# Side-chain swaps in a nanobody against 8-oxo-dGTP diphosphatase

The target is 8-oxo-dGTP diphosphatase from Terriglobia.

Target sequence: MKQVVAALLLKEDKILICQRTENQPHPLKWEFPGGKIEPHEEPVAALARELEEELGIRASIGRKVTTIQHNYGANNAVELHFYLVEEYQGELQNRIFRDIRWATRKELPAFDFLEADVAMVNDIASGRLELPVSR

Starting nanobody, numbered sequentially along the chain: QVQLVESGGGLVQVGGSLRLSCVVSGSIFDVALVGWYRQAPGKRREMVADILGDGYTTYAGSVKGRFTISRDNAKKTSYLQMNNVKPEDTGVYYCRLKHIKDYWGQGTQVTVSS

Backbone model:
Amino acid sequence: MKQVVAALLLKEDKILICQRTENQPHPLKWEFPGGKIEPHEEPVAALARELEEELGIRASIGRKVTTIQHNYGANNAVELHFYLVEEYQGELQNRIFRDIRWATRKELPAFDFLEADVAMVNDIASGRLELPVSR
Amino acid sequence: QVQLVESGGGLVQVGGSLRLSCVVSGSIFDVALVGWYRQAPGKRREMVADILGDGYTTYAGSVKGRFTISRDNAKKTSYLQMNNVKPEDTGVYYCRLKHIKDYWGQGTQVTVSS
Repeated sequence: MKQVVAALLLKEDKILICQRTENQPHPLKWEFPGGKIEPHEEPVAALARELEEELGIRASIGRKVTTIQHNYGANNAVELHFYLVEEYQGELQNRIFRDIRWATRKELPAFDFLEADVAMVNDIASGRLELPVSR
Repeated sequence: QVQLVESGGGLVQVGGSLRLSCVVSGSIFDVALVGWYRQAPGKRREMVADILGDGYTTYAGSVKGRFTISRDNAKKTSYLQMNNVKPEDTGVYYCRLKHIKDYWGQGTQVTVSS
């Protein structure tokens, strides 16, 4: 099972969401920034690396919010570990995505998210999954 | 309770213009994706344009530059301005509201004639 880390990157009442490119698997879907954990890599270190690579920031990785298992089919299952990120250094840059946006929590379900993320996105929007209001 | 009512369909000559409206009942309009889709006889329903609550728009390639989607959050209404229409624009046009749930209108017929 692939091990993936992702950030719920907060700014005030908004959360950063990222659009996949036309050339990726699941093209044009929305997701949260992150990526695969490399061999012998700790989850927090993996997420910090991915955020720097994708967005050019040095993030302070907070607590784990939830873990999601999703099965895309035979031999294609993922386990996603979501962490809070409330602080970072550097200038936010879109290095690899088709688009990045700060979206309010209530508007998240309007975006076409990856199937694995939809239930969590709906829970954030409804308030079933509570997230802090970041500075 | 969410309801969507399309209006403004009808007969239009090639090269002409027509404006469709979609009035939405319900508080979810402001945070939902509003879309316009169309279905020609014998074809699949296809996306024409959509617009997010903050005004960000996406268009199908076949209508880009000719059609304009807009929304008025105060009136809970979306508009599709169809300019320079072509015979291939003929079909039933549907309004869609996407949030946690997915809502569709009844459709309004647009017929492009020469």

All structures and effects on binding described here are computed by a model, not measured.

Step 1. V31N + I100L changes CDR1 and CDR3 of the starting design, the first parent. Binder V31 rests against target K106 and E107, and binder I100 against target P109 and N122. The variant ranks far worse, and the model cannot place it reliably. A polar amide at 31 or different branching at 100 may spoil the fit, but their effects cannot be separated.

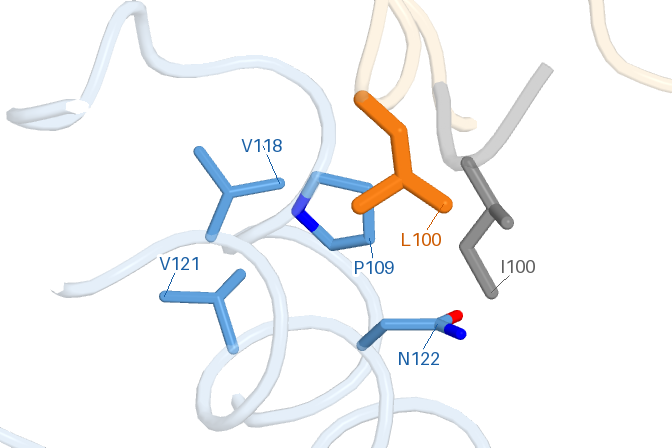
I100L beside target P109, V118, V121 and N122, with the old side chain gray, the new one orange and target residues blue. The close-ups each come from a single predicted structure, whose polar contacts are dashed; a bond that most other predictions lack is treated as absent in the text.

Step 2. L33H + L52M + D54Y replaces the leucines that touch target A110 and F111, respectively, and the aspartate that forms a salt bridge with target R101. The modelled interaction gets much weaker, with no dependable binding geometry. Tyrosine cannot supply the charge that pairs with arginine, and histidine may be too polar for its nonpolar neighbour.

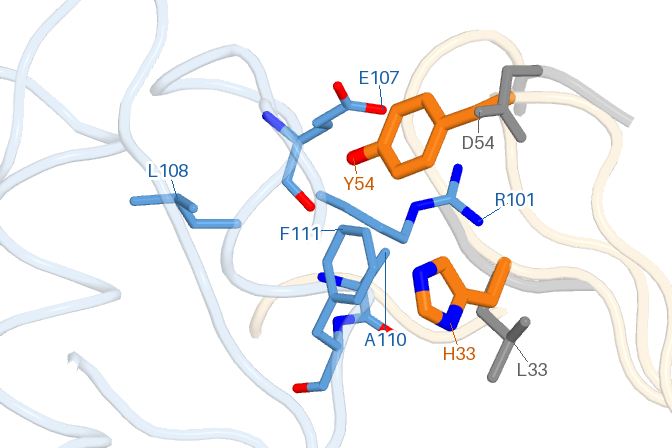
D54Y and L33H laid onto the parent's pose, with target R101, E107, L108, A110 and F111.

Step 3. In A32D + D54S, the old alanine only grazes target A110, while the old aspartate pairs with target R101. The combination is predicted to be very damaging, and its position on the target is uncertain. Losing the salt bridge is a plausible cost, as is putting a carboxylate near a nonpolar surface.

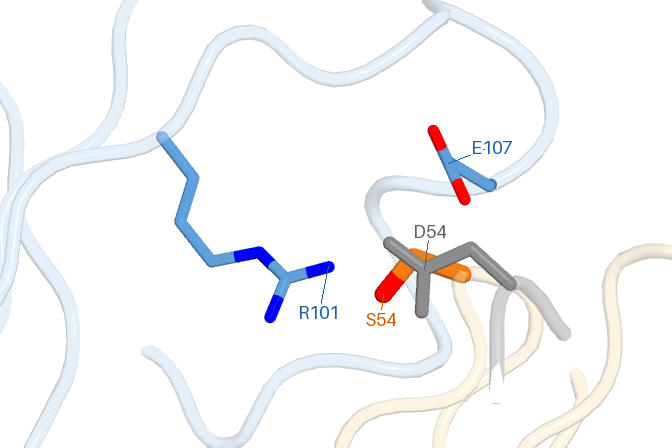
D54S overlaid on the parent's pose, near target R101 and E107.

Step 4. V31I + I100F enlarges the valine lying against target K106 and E107 and the isoleucine lying against target P109 and N122. This design ranks better and becomes the parent. Binder F100 covers target P109, N122 and A125, while its backbone hydrogen-bonds to target N122 and to the backbone of P109. Binder I31 only brushes target A110.

Contacts shift elsewhere too. Binder M47 meets target L28, binder Y56 leaves target R101 and hydrogen-bonds to target R98, and binder D50 comes near the like-charged target D112. Binder L33 loosens from target A110, and binder K98 loses its bond to the target P109 backbone. The broad phenyl ring probably suits this helical patch, although the swap at 31 may share the credit.

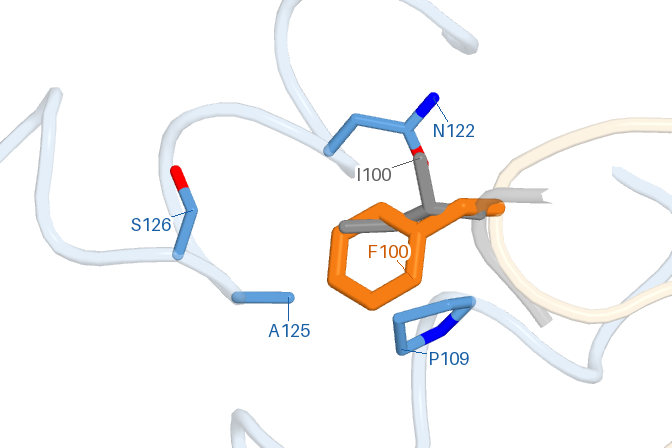
I100F with target P109, N122, A125 and S126.

Step 5. A32S + H99G + K101E alters an alanine at the edge of target A110, a histidine leaning on target P109 and a lysine with no lasting target contact. The result ranks far below the parent and has no trustworthy docked structure. Glycine removes the ring that meets the proline and may make CDR3 too flexible, though the other swaps could also contribute.

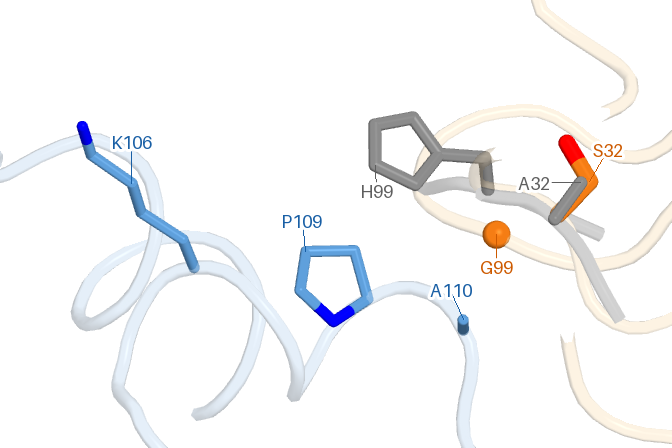
H99G and A32S superimposed on the parent's pose, with target K106, P109 and A110.

Step 6. L52S + T58I + Y59F falls entirely in CDR2. Binder L52 sits against target F111, the threonine hydrogen-bonds to target Q19 and contacts target L28, and the tyrosine skims that same leucine. The set is predicted to be highly damaging, and no clear pose emerges. Serine offers little nonpolar surface to the target's ring and isoleucine has no hydroxyl, so either could explain the drop.

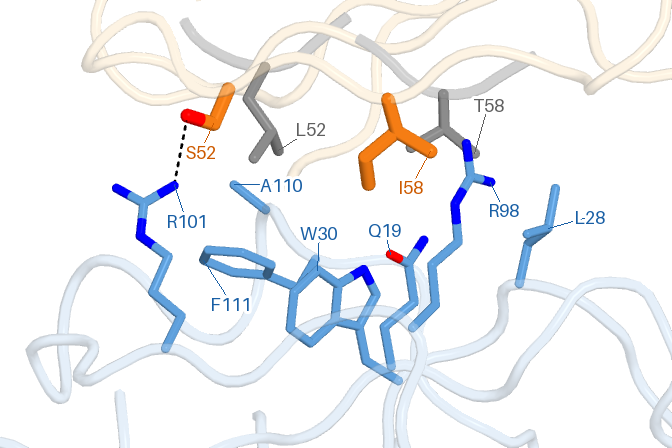
T58I and L52S among target Q19, L28, W30, R98, R101, A110 and F111.

Step 7. The swaps are Y56F + T57V + F100I. In the parent, the tyrosine hydrogen-bonds to target Q19, R98 and D99, the threonine lightly touches target R98, and the phenylalanine spans target P109, N122 and A125. The modelled interaction becomes far weaker. Binder F56 lies against target R101 without those hydrogen bonds, binder V57 has no steady partner, and binder I100 no longer reaches target A125 or makes the backbone bonds. Binder T58 also loses its bond to target Q19. Both CDR2 and CDR3 appear to lose their grip.

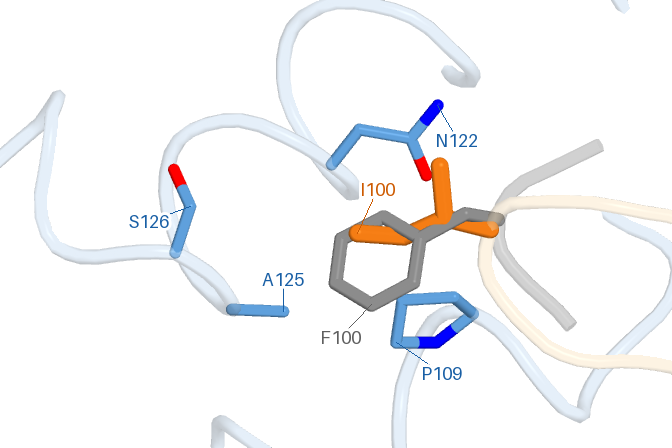
F100I with target P109, N122, A125 and S126.

Step 8. Y56V + T57V replaces the tyrosine bonded to target Q19, R98 and D99 and the threonine bordering target R98. It ranks much worse, with no settled placement. Since binder F100 is still present, that ring seems unable to make up for losing these polar CDR2 side chains. The tyrosine's richer contacts make it the likelier source of the loss.

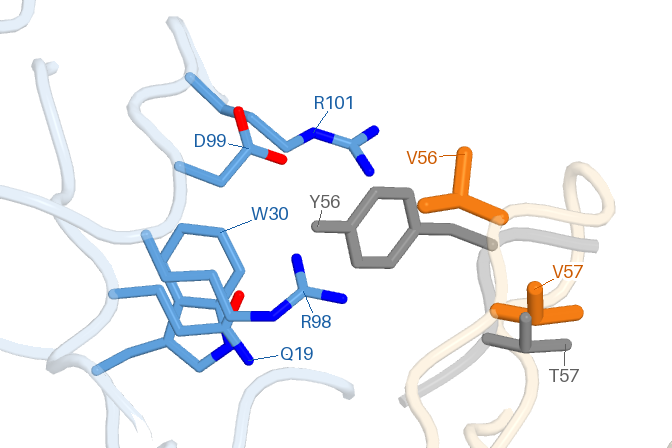
Y56V and T57V near target Q19, W30, R98, D99 and R101.

Step 9. L33F + T58R adds bulk at a leucine that just reaches target A110 and D112, and at the threonine engaging target Q19 and L28. The pair is predicted to be severely damaging, and the model finds no convincing complex. An arginine at 58 may be crowded or repelled by nearby target R98, and the ring at 33 may also lack room.

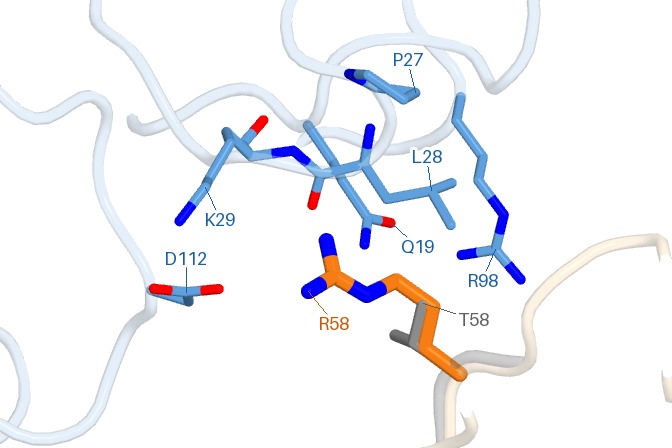
T58R laid onto the parent's pose, with target Q19, P27, L28, K29, R98 and D112.

Step 10. Y59F + R96K + K98H changes a tyrosine grazing target L28, an arginine salt-bridged to target D112 and a lysine lying along target F111 and D112. Against the parent, it ranks far worse. Yet binder K96 keeps the salt bridge, and binder F59 keeps its light contact. Binder H98 hydrogen-bonds to the backbone of target P109 and F111 and touches target A110, as binder L52 and H99 now do. These contacts do not explain the loss.

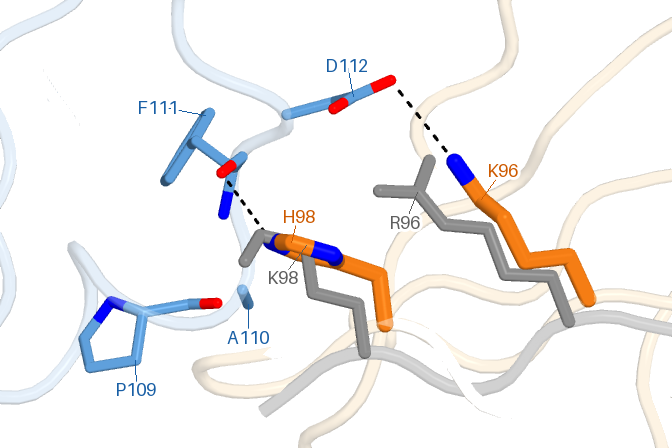
K98H and R96K beside target P109, A110, F111 and D112.

Step 11. I31F + T57N + T58I affects marginal contacts with target A110 and R98, at 31 and 57 respectively, along with the hold of binder T58 on target Q19 and L28. A much weaker modelled interaction follows. Binder F31 only skims target K106 and A110, binder N57 finds no stable partner, and binder I58 merely brushes target Q19, W30 and R98. Binder Y56 loses its bond to target R98, and binder D54 approaches the like-charged target E107. Removing the hydroxyl at 58 may help unsettle the surrounding polar network.

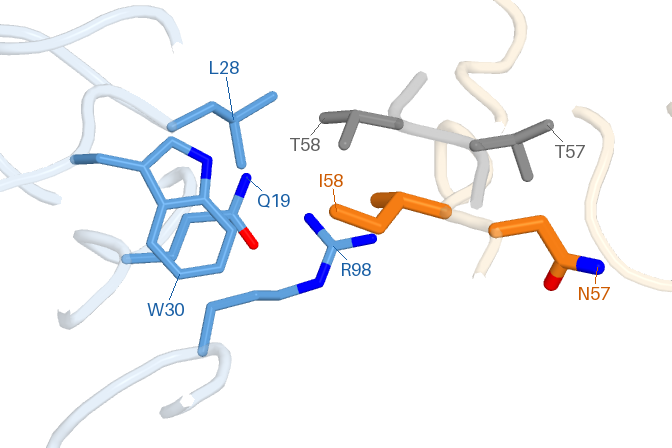
T58I and T57N with target Q19, L28, W30 and R98.

Step 12. D54S + R96H replaces the binder's salt-bridge partners for target R101 and D112, respectively. The swaps are predicted to be very damaging, leaving the binding mode unresolved. Serine is neutral, and histidine is shorter than arginine and mostly uncharged at neutral pH, so lost charge pairing is the likely cause.

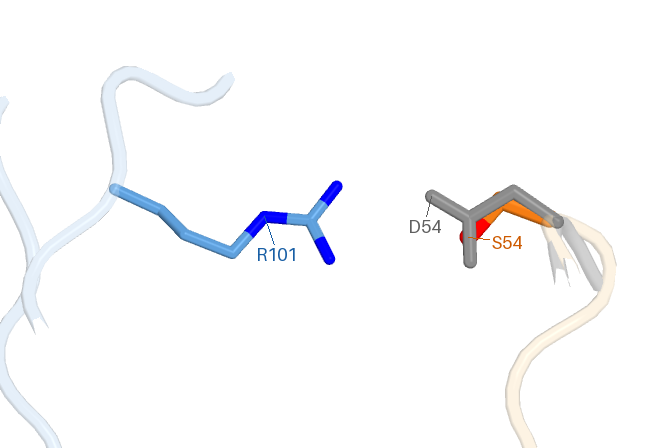
D54S overlaid on the parent's pose, next to target R101.

Step 13. T58V + H99D + F100D changes the threonine at target Q19 and L28, the histidine on target P109, and the phenylalanine across target P109, N122 and A125. The variant ranks far worse and cannot be docked with confidence. Adjacent carboxylates are probably costly to bury where rings met the proline, and valine keeps threonine's shape without its hydrogen bonding.

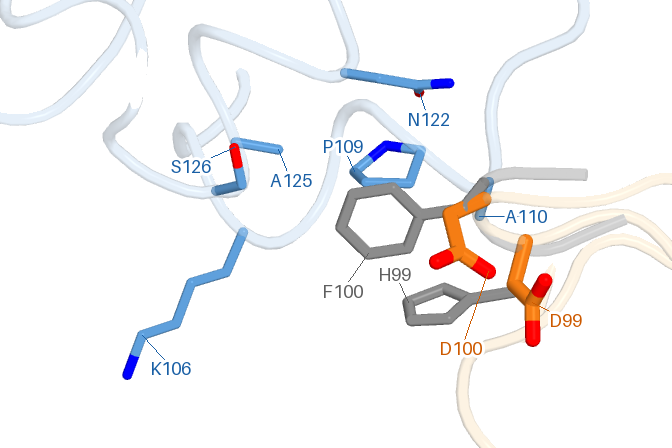
F100D and H99D superimposed on the parent's pose, with target K106, P109, A110, N122, A125 and S126.

Step 14. I31L + Y56K exchanges an isoleucine in faint contact with target A110 and the tyrosine bonded to target Q19, R98 and D99. The modelled interaction gets weaker. Binder L31 stays peripheral, near target K106 and A110, while binder K56 lands close to the positive target R101. Binder M47 leaves target L28, and binder T58 loses its bond to target Q19. Charge repulsion and the missing tyrosine bonds are the likeliest reasons.

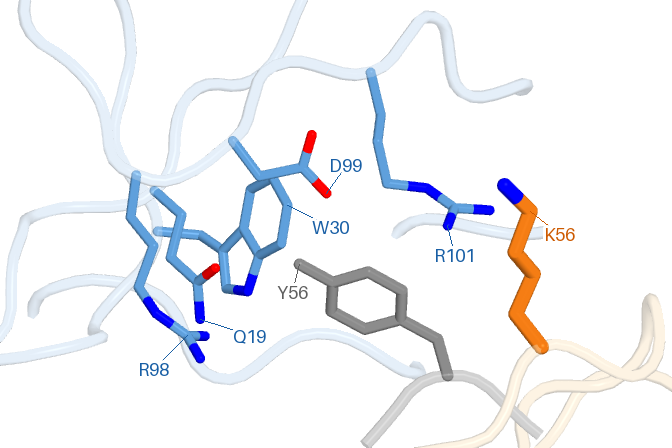
Y56K among target Q19, W30, R98, D99 and R101.

Step 15. L52K + T57Q puts longer, polar side chains in place of the leucine against target F111 and the threonine just touching target R98. It ranks much worse, and no reliable arrangement is found. A charged lysine is probably a poor substitute for leucine against that ring, especially with target R101 nearby.

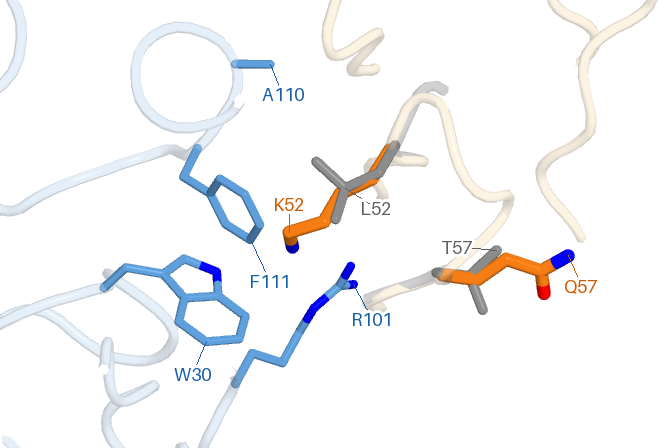
L52K and T57Q laid onto the parent's pose, with target W30, R101, A110 and F111.

Step 16. In I31L + T58S + Y59V, the old isoleucine and tyrosine only graze target A110 and L28, respectively. The old threonine hydrogen-bonds to target Q19 and rests on target L28. The set is predicted to be advantageous and is carried forward as the parent. Binder S58 keeps the threonine's contacts and adds a hydrogen bond to target R98, while binder L31 and V59 remain marginal.

The backbone of binder T57 now also bonds to target R98, binder Y56 settles against target R101, and binder K64 forms a salt bridge with target E22. Backbone bonds from binder G61 to target E22 and from binder F100 to target N122 disappear. Smaller side chains at 58 and 59 may let CDR2 seat more closely while keeping the hydroxyl at 58, but no swap is tested alone.

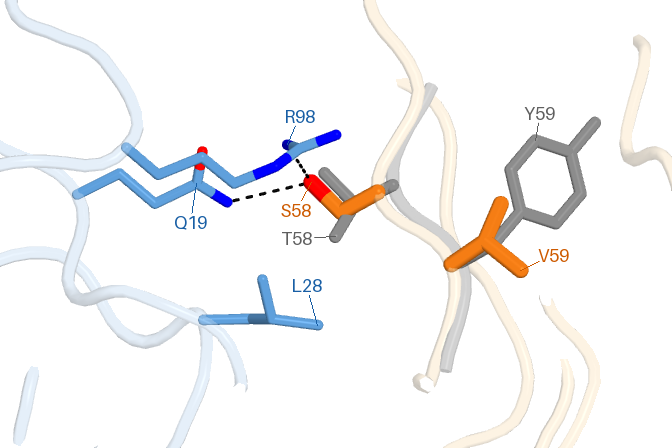
T58S and Y59V beside target Q19, L28 and R98.

Step 17. L31V + S58T + F100I restores the starting residues at these positions. The parent's leucine brushes target A110, its serine bonds to target Q19 and R98, and its phenylalanine covers target P109, N122 and A125. The modelled interaction gets far weaker. Binder V31 returns to target K106 and E107, and binder I100 falls short of target A125. Binder T58 has no steady contact, and binder Y56 loses its bond to target Q19. The nanobody seems to slip back toward its starting pose. Threonine at 58 does engage the target in the step 4 design, so the swaps at 31 and 100 are the likelier cause of that shift.

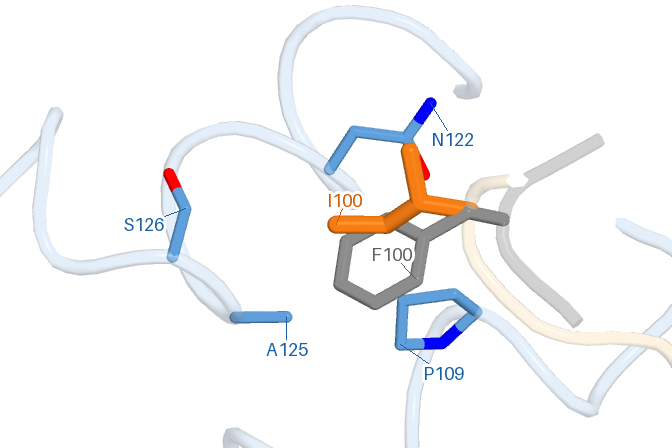
F100I near target P109, N122, A125 and S126.

Step 18. L33F + Y56R changes the leucine bordering target A110 and D112, together with the tyrosine that now hydrogen-bonds to target Q19 and R98 and nestles against target Q19, W30, D99 and R101. The pair is predicted to be strongly damaging, with no well-defined pose. An arginine at 56 would probably be repelled by the target's own arginines, though added bulk at 33 may matter too.

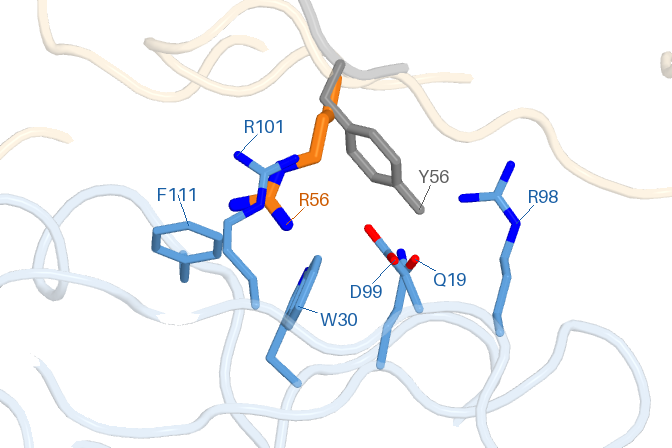
Y56R overlaid on the parent's pose, with target Q19, W30, R98, D99, R101 and F111.

The best design is the one from step 16. It carries V31L + T58S + Y59V + I100F relative to the start, ranks far better than the start, and has a confidently predicted interface.

Final sequence: QVQLVESGGGLVQVGGSLRLSCVVSGSIFDLALVGWYRQAPGKRREMVADILGDGYTSVAGSVKGRFTISRDNAKKTSYLQMNNVKPEDTGVYYCRLKHFKDYWGQGTQVTVSS

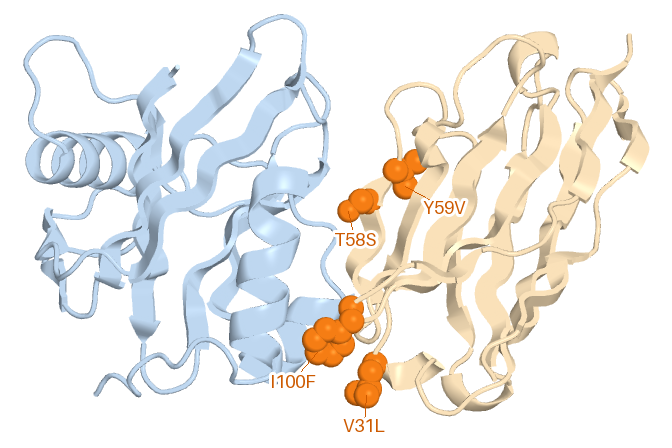
The whole final complex, with the target pale blue, the binder pale orange and the side chains that differ from the start as orange spheres.

The predictions favor a binder that engages both the target's helical patch at P109, N122 and A125 and its strand surface around Q19, L28, W30, R98 and R101. Because every step combines swaps, preferences at single positions are inferences. For the helical patch, the favored binder residues are an aromatic phenylalanine at 100 and a histidine at 99. For the strands, they are tyrosine at 56, offering both a ring and a hydroxyl, and a small hydroxyl-bearing residue at 58, with serine in the best design.

The predictions also favor keeping nonpolar binder L52 against target F111, acidic binder D54 opposite target R101, and basic binder R96 and K98 near target D112. The framework joins in, with binder M47 on target L28 and binder K64 paired with target E22, though neither is varied. Binder positions 31 and 59 lie at the rim and accommodate leucine and valine.

The binder changes to avoid, judging by the designs that rank worse, are positive charge at 52, 56 or 58 near the target's arginines, acidic residues at 99 and 100, loss of the hydroxyl at 56 or 58, removal of the charge at 54 or 96, rings at 33, and an aliphatic side chain in place of the ring at 100.